Researcher: The target is bacterial heptosyltransferase I: MLGPLGIKISAEQILNKKPFLFFNNENPQIYDFLHNDRKNIVLVVGSSWDSKNYPADKFVKIALALQQNCLVVWGSEQEREKADWMSAQSGNIQVMPRLDLNSLKALIARADLLIGNDSGPTHMAWALNRPSITIFGPTPIRMAYQTSINKVVKSSSIVNPYKLNRQDDSIKDIDENEVIELAKTLLHE

The starting binder is a nanobody, numbered sequentially along its chain: EVQLLESGGGLVQAGDSLRLSCAASGRTVVIKIVGWFRQAPGKEREFVAAIRLFNGYTYYADSVKGRFTISRDNAKNTVYLQMNSLKPEDTAIYYCAAIVRYYFDDVDDEDNYDYWGQGTQVTVSS

In silico complex, binder last:
């Protein structure tokens, strides 16, 4: 099996790799948001295309079902507005401050699980040996490196990797219960 | 709308303790942070302490660290400020305040607080 770089990588090497993303001088405020007695789950709600974005209301349903400390990361003002709306729905949903890359790595390194769209922050979970669920609609799932702890949930649409359809809204049809059940497995609940 | 009601103020001697309560009521709005501020006569209102309700993380002004403890009882929708080793300089009207939108900036900035109580007087005699 070849990884994203065309290098042959065994399943054991994937599972046993050491973390290789490093961080220093992170924003110490991120630690104010962690919970000591619940799992800390990072929600990645944005991406480069609207059709890659899992709906905010479904993220909320996932957070309500899991009842853990959910930490929403964001980059743009539209993503912040989405995060604010989500946080207003439940006390277990926190909106993180704007994080630079170093602080984002530090947060993910402390997370018990990431759930998010096909975007860079979600894929950092693999590099930091953290469990993750990447939610796919219009993009090919080979963008994610799957392992026993890094899982994919894909909509039913057929993706042509040589001609992507940015209007493929099938991500909206992914049942949040599929994500919830996978999350419980990854959190050993 | 959220209504905040402070209680527990009064007149005490220096060295005594008091516990203030802030009870939240009203329409269901998700409160993220509850803070205490105080205002002495002729002075600007200043930050005392704050608590994040979901995870219990606390913040204190330097002038009260080690003497005051903020705590929460989420089942009762109440936040407490335990004030020990009181000094005459602690004499003020104490206000409880709430942030209902998420906020990750300075919790000691009163402009970030959406709802305010009417205040309770604490007087510490020498």
């Amino acid at each position: 099996m070849l990884g994203p770089l065309g290098i042959k990588i065994s399943a054991e090497q994937i599972l046993n790799k050491k973390p290789f993303l490093f961080f220093n001088n992170e924003n110490p405020q991120i630690y104010d948001f962690l919970h000591n007695d619940r799992k800390n789950i990072v929600l990645v709600v944005g991406s480069s295309w609207d059709s890659k974005n899992y709906p905010a209301d479904k993220f909320v349903k996932i957070a309500l079902a899991l009842q853990q400390n959910c930490l929403v990361v964001w980059g743009s003002e539209q993503e912040r507005e989405k995060a604010d709306w989500m946080s207003a729905q439940s006390g277990n949903i926190q909106v993180m401050p704007r994080l630079d890359l170093n602080s984002l790595k530090a947060l993910i390194a402390r997370a018990d699980l990431l759930i998010g769209n096909d975007s860079g922050p979600t894929h950092m979970a693999w590099a930091l040996n953290r469990p993750s669920i990447t939610i796919f609609g219009p993009t090919p799932i080979r963008m994610a490196y799957q392992t026993s702890i890094n899982k994919v949930v894909k909509s039913s649409s057929i993706v042509n990797p040589y001609k992507l359809n940015r209007q493929d809204d099938s991500i909206k049809d992914i049942d949040e219960n599929e994500v919830i059940e996978l999350a419980k497995t990854l959190l050993h609940e | 709308e959220v209504q905040l009601l402070e209680s527990g103020g009064g007149l005490v001697q220096a060295g005594d303790s008091l516990r203030l309560s802030c009870a939240a009521s009203g329409r269901t709005v998700v409160i993220k942070i509850v803070g205490w501020f105080r205002q002495a006569p002729g002075k600007e209102r200043e930050f005392v302490a704050a608590i994040r309700l979901f995870n219990g993380y606390t913040y204190y002004a330097d002038s009260v660290k080690g003497r005051f403890t903020i705590s929460r009882d989420n089942a009762k929708n109440t936040v407490y400020l335990q004030m020990n080793s009181l000094k005459p300089e602690d004499t003020a009207i104490y206000y409880c305040a709430a942030i209902v939108r998420y906020y990750f900036d300075d919790v000691d900035d009163e402009d970030n607080y959406d709802y305010w109580g009417q205040g309770t007087q604490v007087t510490v005699s020498s």

Modeller: Every structure and outcome here is a computational prediction, unconfirmed by experiment.

Researcher: The first binder mutant has R to I at position 52, F to I at 54, Y to I at 102 and D to G at 105. What happens?

Modeller: Binder R52 rests on target F33, and F54 lies among target H35, R38, N69, G91 and N92. Y102 contacts target R80, D84 and V95, while D105 grazes target Q29. Computed binding goes down sharply, with no reliable pose. The smaller side chains may leave these surfaces poorly covered.

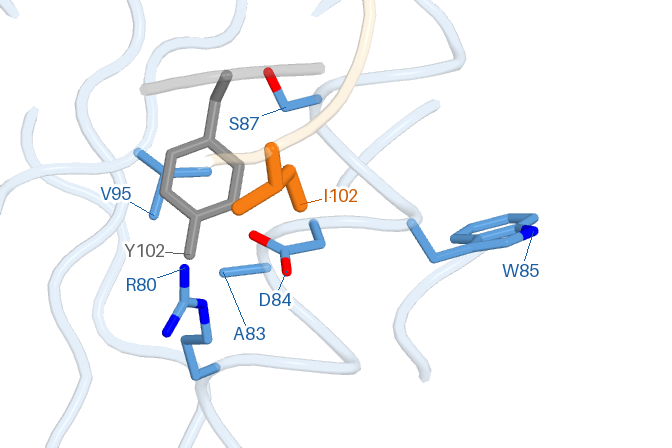
Y to I at position 102 is overlaid on the earlier pose near target R80, D84 and V95, with the old side chain gray, the new orange and target residues blue. Each close-up shows one of several predicted models, with close polar atoms joined by dashes; the discussion ignores those that don't recur across predictions.

Researcher: What about V to Y at position 30, R to P at 52, N to Y at 55 and Y to R at 102?

Modeller: Besides the R52 and Y102 contacts, binder V30 touches target S90, and N55 hydrogen-bonds to the target backbone at D32 and L34. The mutant comes out far behind in the prediction and cannot be placed confidently. Proline may distort CDR2, and arginine may repel target R80.

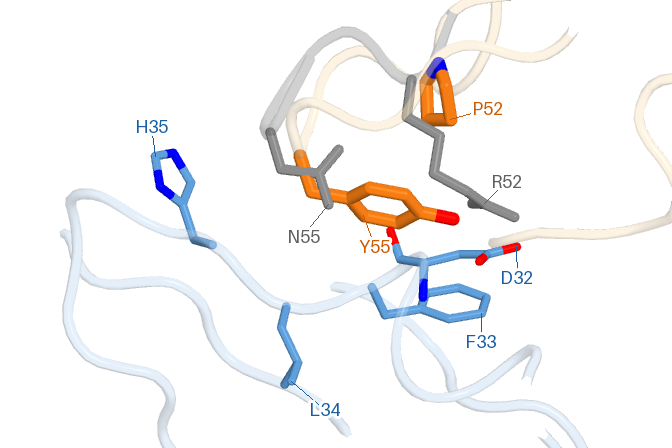
N to Y at position 55 and R to P at 52 are overlaid on the earlier pose near target D32, F33, L34 and H35.

Researcher: And Y to K at position 57 with Y to E at 103?

Modeller: Binder Y57 hydrogen-bonds to target D32, while Y103 has no steady partner. The pair is predicted to be severely damaging. No dependable pose emerges, so contacts cannot explain why.

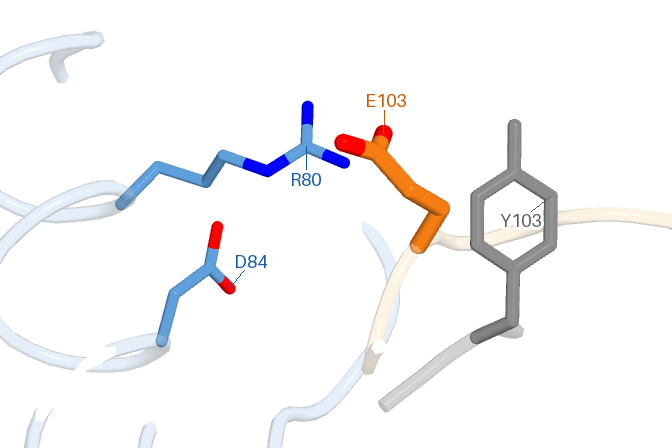
Y to E at position 103 is overlaid on the earlier pose near target R80 and D84.

Researcher: How does F to N at position 54 with Y to W at 102 fare?

Modeller: The old rings lie against the target's H35 and R80 patches, respectively. Computed binding goes down steeply, leaving the pose uncertain. Asparagine may offer too little packing surface, or tryptophan too much bulk.

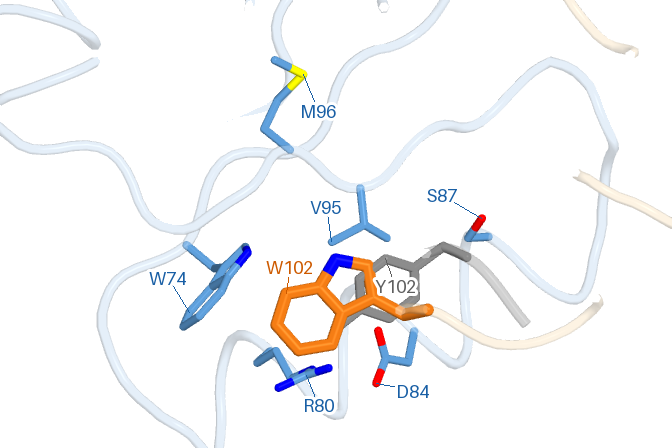
Y to W at position 102 is overlaid on the earlier pose near target W74, R80 and V95.

Researcher: What of Y to I at position 102 with F to Y at 104?

Modeller: In CDR3, Y102 hydrogen-bonds to target R80, and F104 leans on target W74 and P97. This mutant falls far behind in the prediction, without a settled pose. Isoleucine cannot make that bond, and the new hydroxyl at 104 may fit poorly.

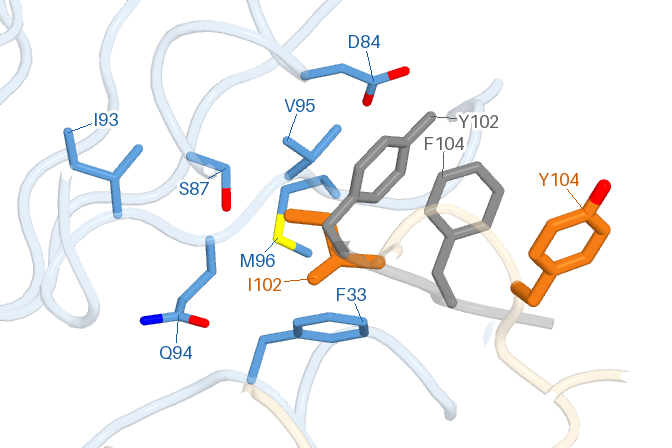
Y to I at position 102 and F to Y at 104 appear with target F33, D84 and V95.

Researcher: And F to Y at position 54 with Y to L at 59?

Modeller: Binder F54 fills the patch around target H35, and Y59 hydrogen-bonds to target D32. The combination is predicted to be very damaging, and its placement is unclear. Burying a hydroxyl at 54 could be costly, but the two effects cannot be separated.

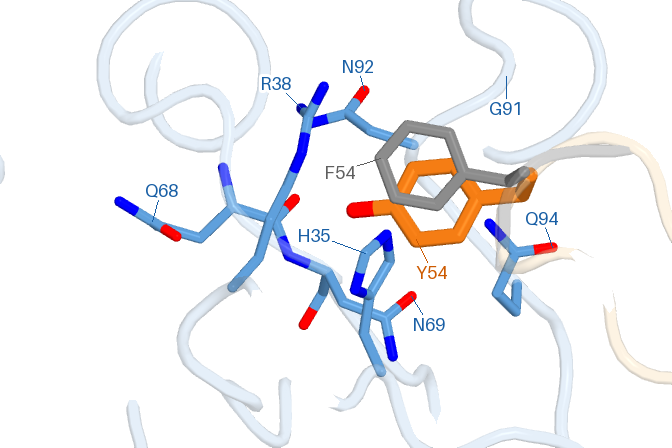
F to Y at position 54 is overlaid on the earlier pose near target H35, R38 and N69.

Researcher: What does Y to M at position 102 do alone?

Modeller: The tyrosine bonds to target R80 and lies against D84 and V95. Computed binding goes down greatly, with no trustworthy pose. The starting design seems to depend on that ring or its hydroxyl, both of which methionine lacks.

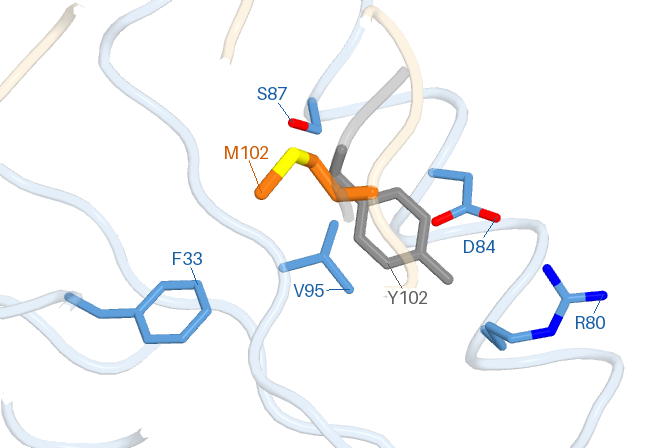
Y to M at position 102 appears with target F33, R80, D84 and V95.

Researcher: How about F to R at position 54 with F to D at 104?

Modeller: The first ring touches target H35 and R38, the second target W74 and P97. The prediction puts this mutant far behind and gives no firm pose. Charges probably suit these packing sites poorly, especially arginine beside target R38.

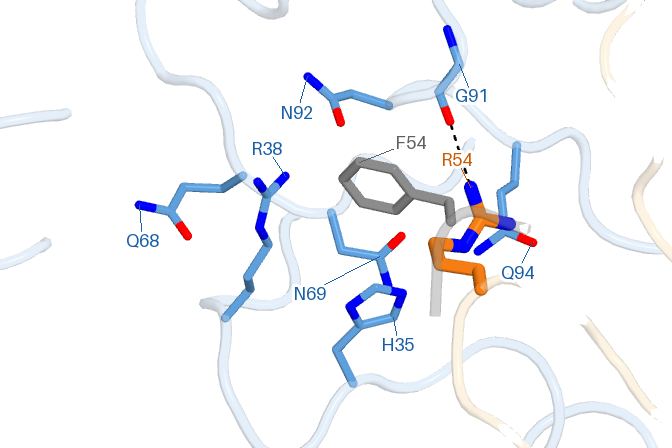
F to R at position 54 appears with target H35, R38 and N69.

Researcher: And Y to K at position 59 with F to L at 104?

Modeller: Binder Y59 bonds to target D32, and F104 covers target W74 and P97. These mutations are predicted to be strongly damaging. The pose is unresolved, though leucine may cover less surface than the ring.

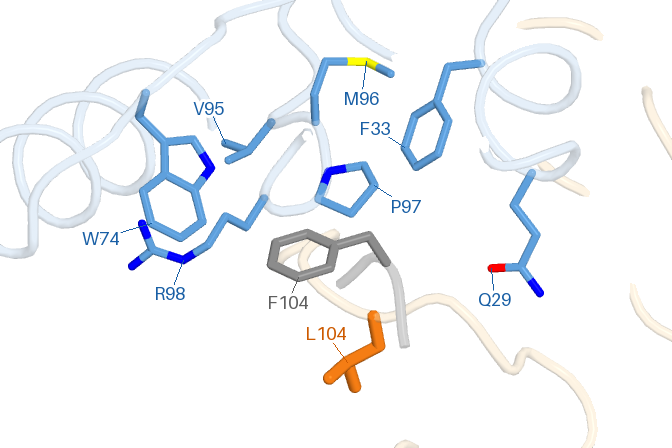
F to L at position 104 appears with target F33, W74 and P97.

Researcher: What follows from R to L at position 52 with Y to E at 59?

Modeller: The original residues touch target F33 and D32, respectively. Computed binding goes down heavily, with no clear pose. Removing a positive charge and adding a negative one near target D32 is plausibly unfavorable.

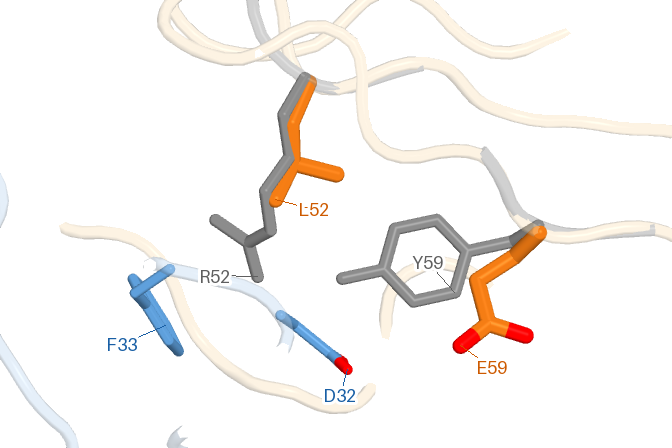
R to L at position 52 and Y to E at 59 are overlaid on the earlier pose near target D32 and F33.

Researcher: What about Y to K at position 57 with D to G at 105?

Modeller: Binder Y57 bonds to target D32, and D105 only brushes target Q29. The mutant comes out ahead in the prediction and replaces the starting design as the incumbent. K57 lies against target D32, while G105 has no steady contact. Lysine may complement the acidic side chain, and glycine may let CDR3 relax. Both also appeared in losing mutants, so context seems to matter.

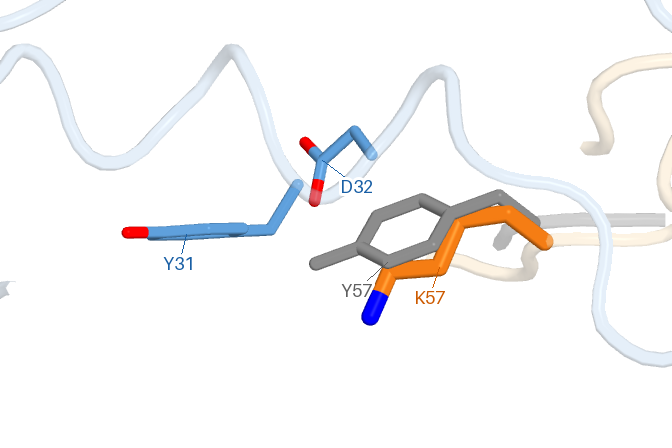
Y to K at position 57 appears with target Y31 and D32.

Researcher: On that incumbent, what of V to Q at position 29, Y to M at 102, Y to E at 103 and D to S at 106?

Modeller: Here binder V29 has no steady partner, Y102 and Y103 merely graze target V95 and F33, respectively, and D106 hydrogen-bonds to target Q29. Computed binding goes up, and all four carry forward.

Binder Q29 bonds to the backbone of target A88, M102 rests on target F33, and E103 forms a salt bridge with target R80. S106 makes no lasting contact. Binder R52 gains a salt bridge to target D32, while V30 leaves target S90. The charge pairs may help, though no mutation is isolated. Methionine may be acceptable now because the tyrosine had already lost most of its contacts.

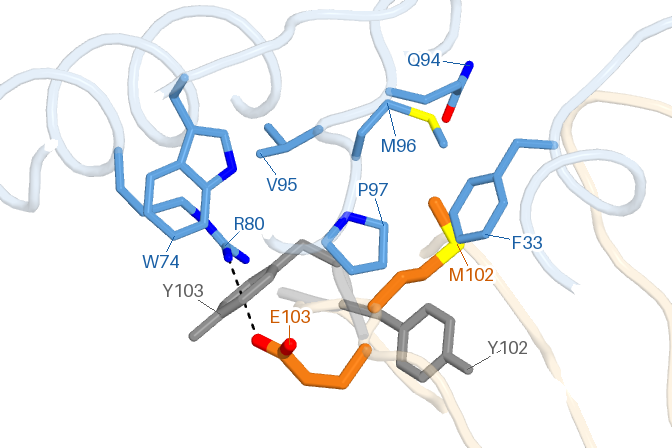
Y to M at position 102 and Y to E at 103 appear with target F33, R80 and V95.

Researcher: And G to A at position 105?

Modeller: The glycine's backbone now hydrogen-bonds to target Q29. Alanine is predicted to be highly damaging. That bond survives and some contacts form elsewhere, but binder Q29 and V30 lose contacts with target A88, and K32 loses its bond to the backbone of target I93. The loop may need glycine's backbone freedom; the local contact does not explain the drop.

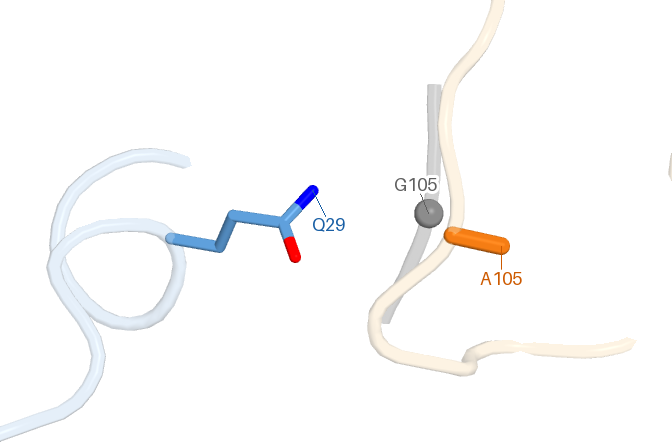
G to A at position 105 appears with target Q29.

Researcher: How does F to G at position 54 with G to T at 105 fare?

Modeller: Binder F54 now touches target F33 and Q94 and bonds through its backbone to target H35, while G105 bonds to target Q29. The mutant lands far behind in the prediction, with no reliable placement. Losing the ring and restricting CDR3 could both contribute.

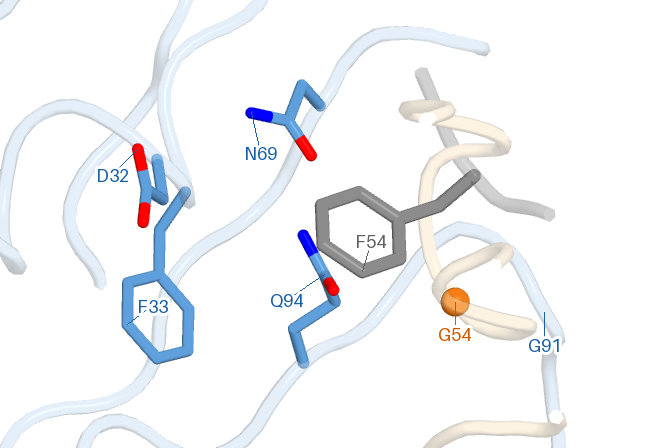
F to G at position 54 appears with target F33, N69 and Q94.

Researcher: What does F to W at position 104 do?

Modeller: The phenylalanine sits among target N27, Q29, I30, P97 and L99. Tryptophan is predicted to be tolerated, leaving computed binding about level, so the incumbent stays. It keeps those neighbors and adds packing and a hydrogen bond to the backbone of target R98. Binder K32 loses a bond to target Q94, perhaps offsetting the gain.

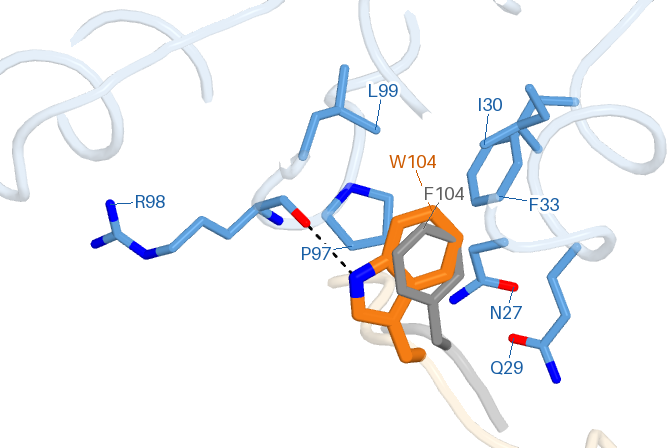
F to W at position 104 appears with target I30, P97, R98 and L99.

Researcher: And Y to N at position 59 together with F to W at 104?

Modeller: Binder Y59 now only skims target D32, and F104 occupies the patch just described. This pair is predicted to be advantageous and becomes the incumbent. N59 has no steady contact, and W104 again bonds to the backbone of target R98. Binder K32 gains bonds to the target backbone at S87 and S90 while losing Q94, and K57 trades a salt bridge with target D32 for a bond to the backbone of target Y31. Since tryptophan alone was neutral, asparagine appears to help in its company, perhaps by letting the loops settle differently.

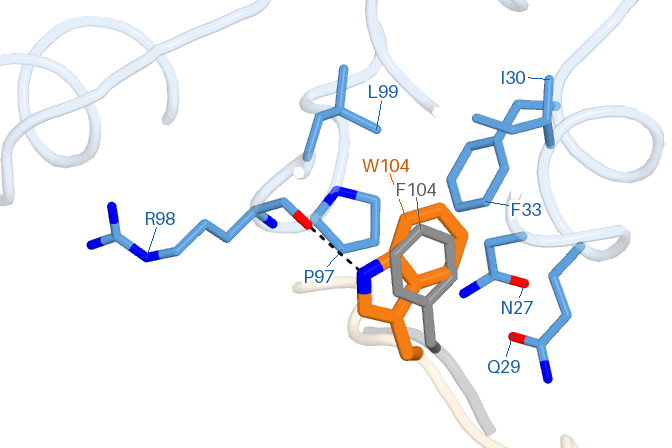
F to W at position 104 appears with target N27, Q29, P97 and R98.

Researcher: What about I to L at position 33?

Modeller: This CDR1 isoleucine has no steady target contact. Computed binding goes up, and the mutation is kept. Leucine has no steady contact either, but binder K32 gains packing against target S87, and F54 shifts from target F33 to H35 and R38. Binder Q29 loses its bond to target A88, and R52 its salt bridge to target D32. The benefit is probably indirect, through loop positioning.

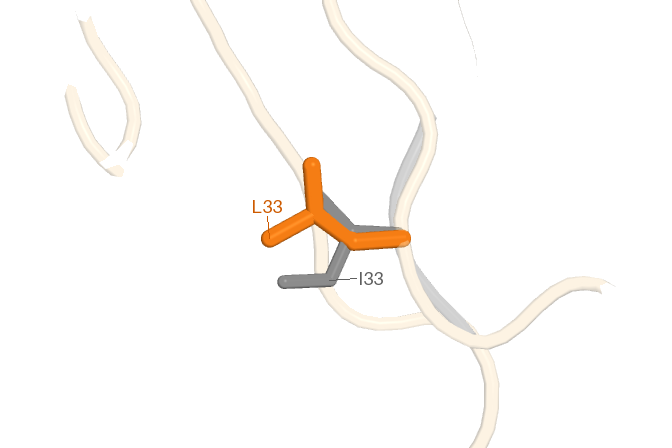
I to L at position 33 is shown, with no target residue near enough to draw.

Researcher: Which design is best overall?

Modeller: That mutant, which comes out far ahead of the start in the prediction and has a confidently modelled interface. It carries Q29, L33, K57, N59, M102, E103, W104, G105 and S106.

Its sequence is: EVQLLESGGGLVQAGDSLRLSCAASGRTQVIKLVGWFRQAPGKEREFVAAIRLFNGKTNYADSVKGRFTISRDNAKNTVYLQMNSLKPEDTAIYYCAAIVRMEWGSVDDEDNYDYWGQGTQVTVSS

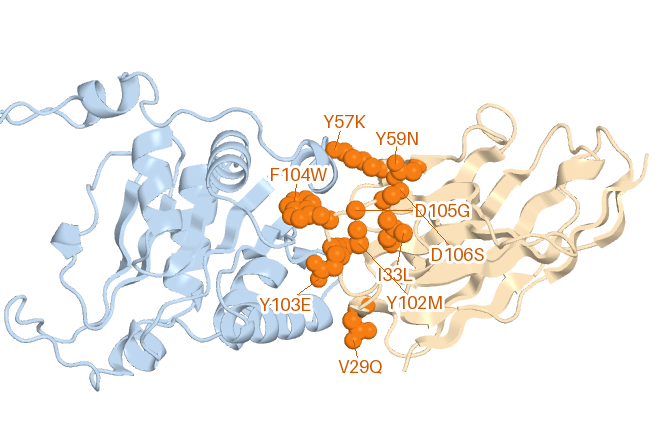
The whole final complex shows the target in pale blue, the binder in pale orange and side chains that differ from the start as orange spheres.

Researcher: What does this target want from a binder?

Modeller: The predictions favor hydrogen-bond donors that reach its exposed backbone: binder K32 for target S87, S90 and I93, N55 for target D32 and L34, and K57 for target Y31 and L34. They favor keeping binder R52 beside target D32 and F33, and phenylalanine at 54 against target H35 and R38.

In CDR3, they favor a large aromatic at 104 over target I30, P97 and L99, glycine at 105, and methionine at 102 on target F33 together with glutamate at 103 facing target R80. Binder L33 and N59 seem to help indirectly.

They argue against replacing G105, or changing Y102 while its ring is still well engaged. Replacing F54 or R52, or putting an acidic residue at 59 or 104, also looks risky, although those mutations only appeared alongside others.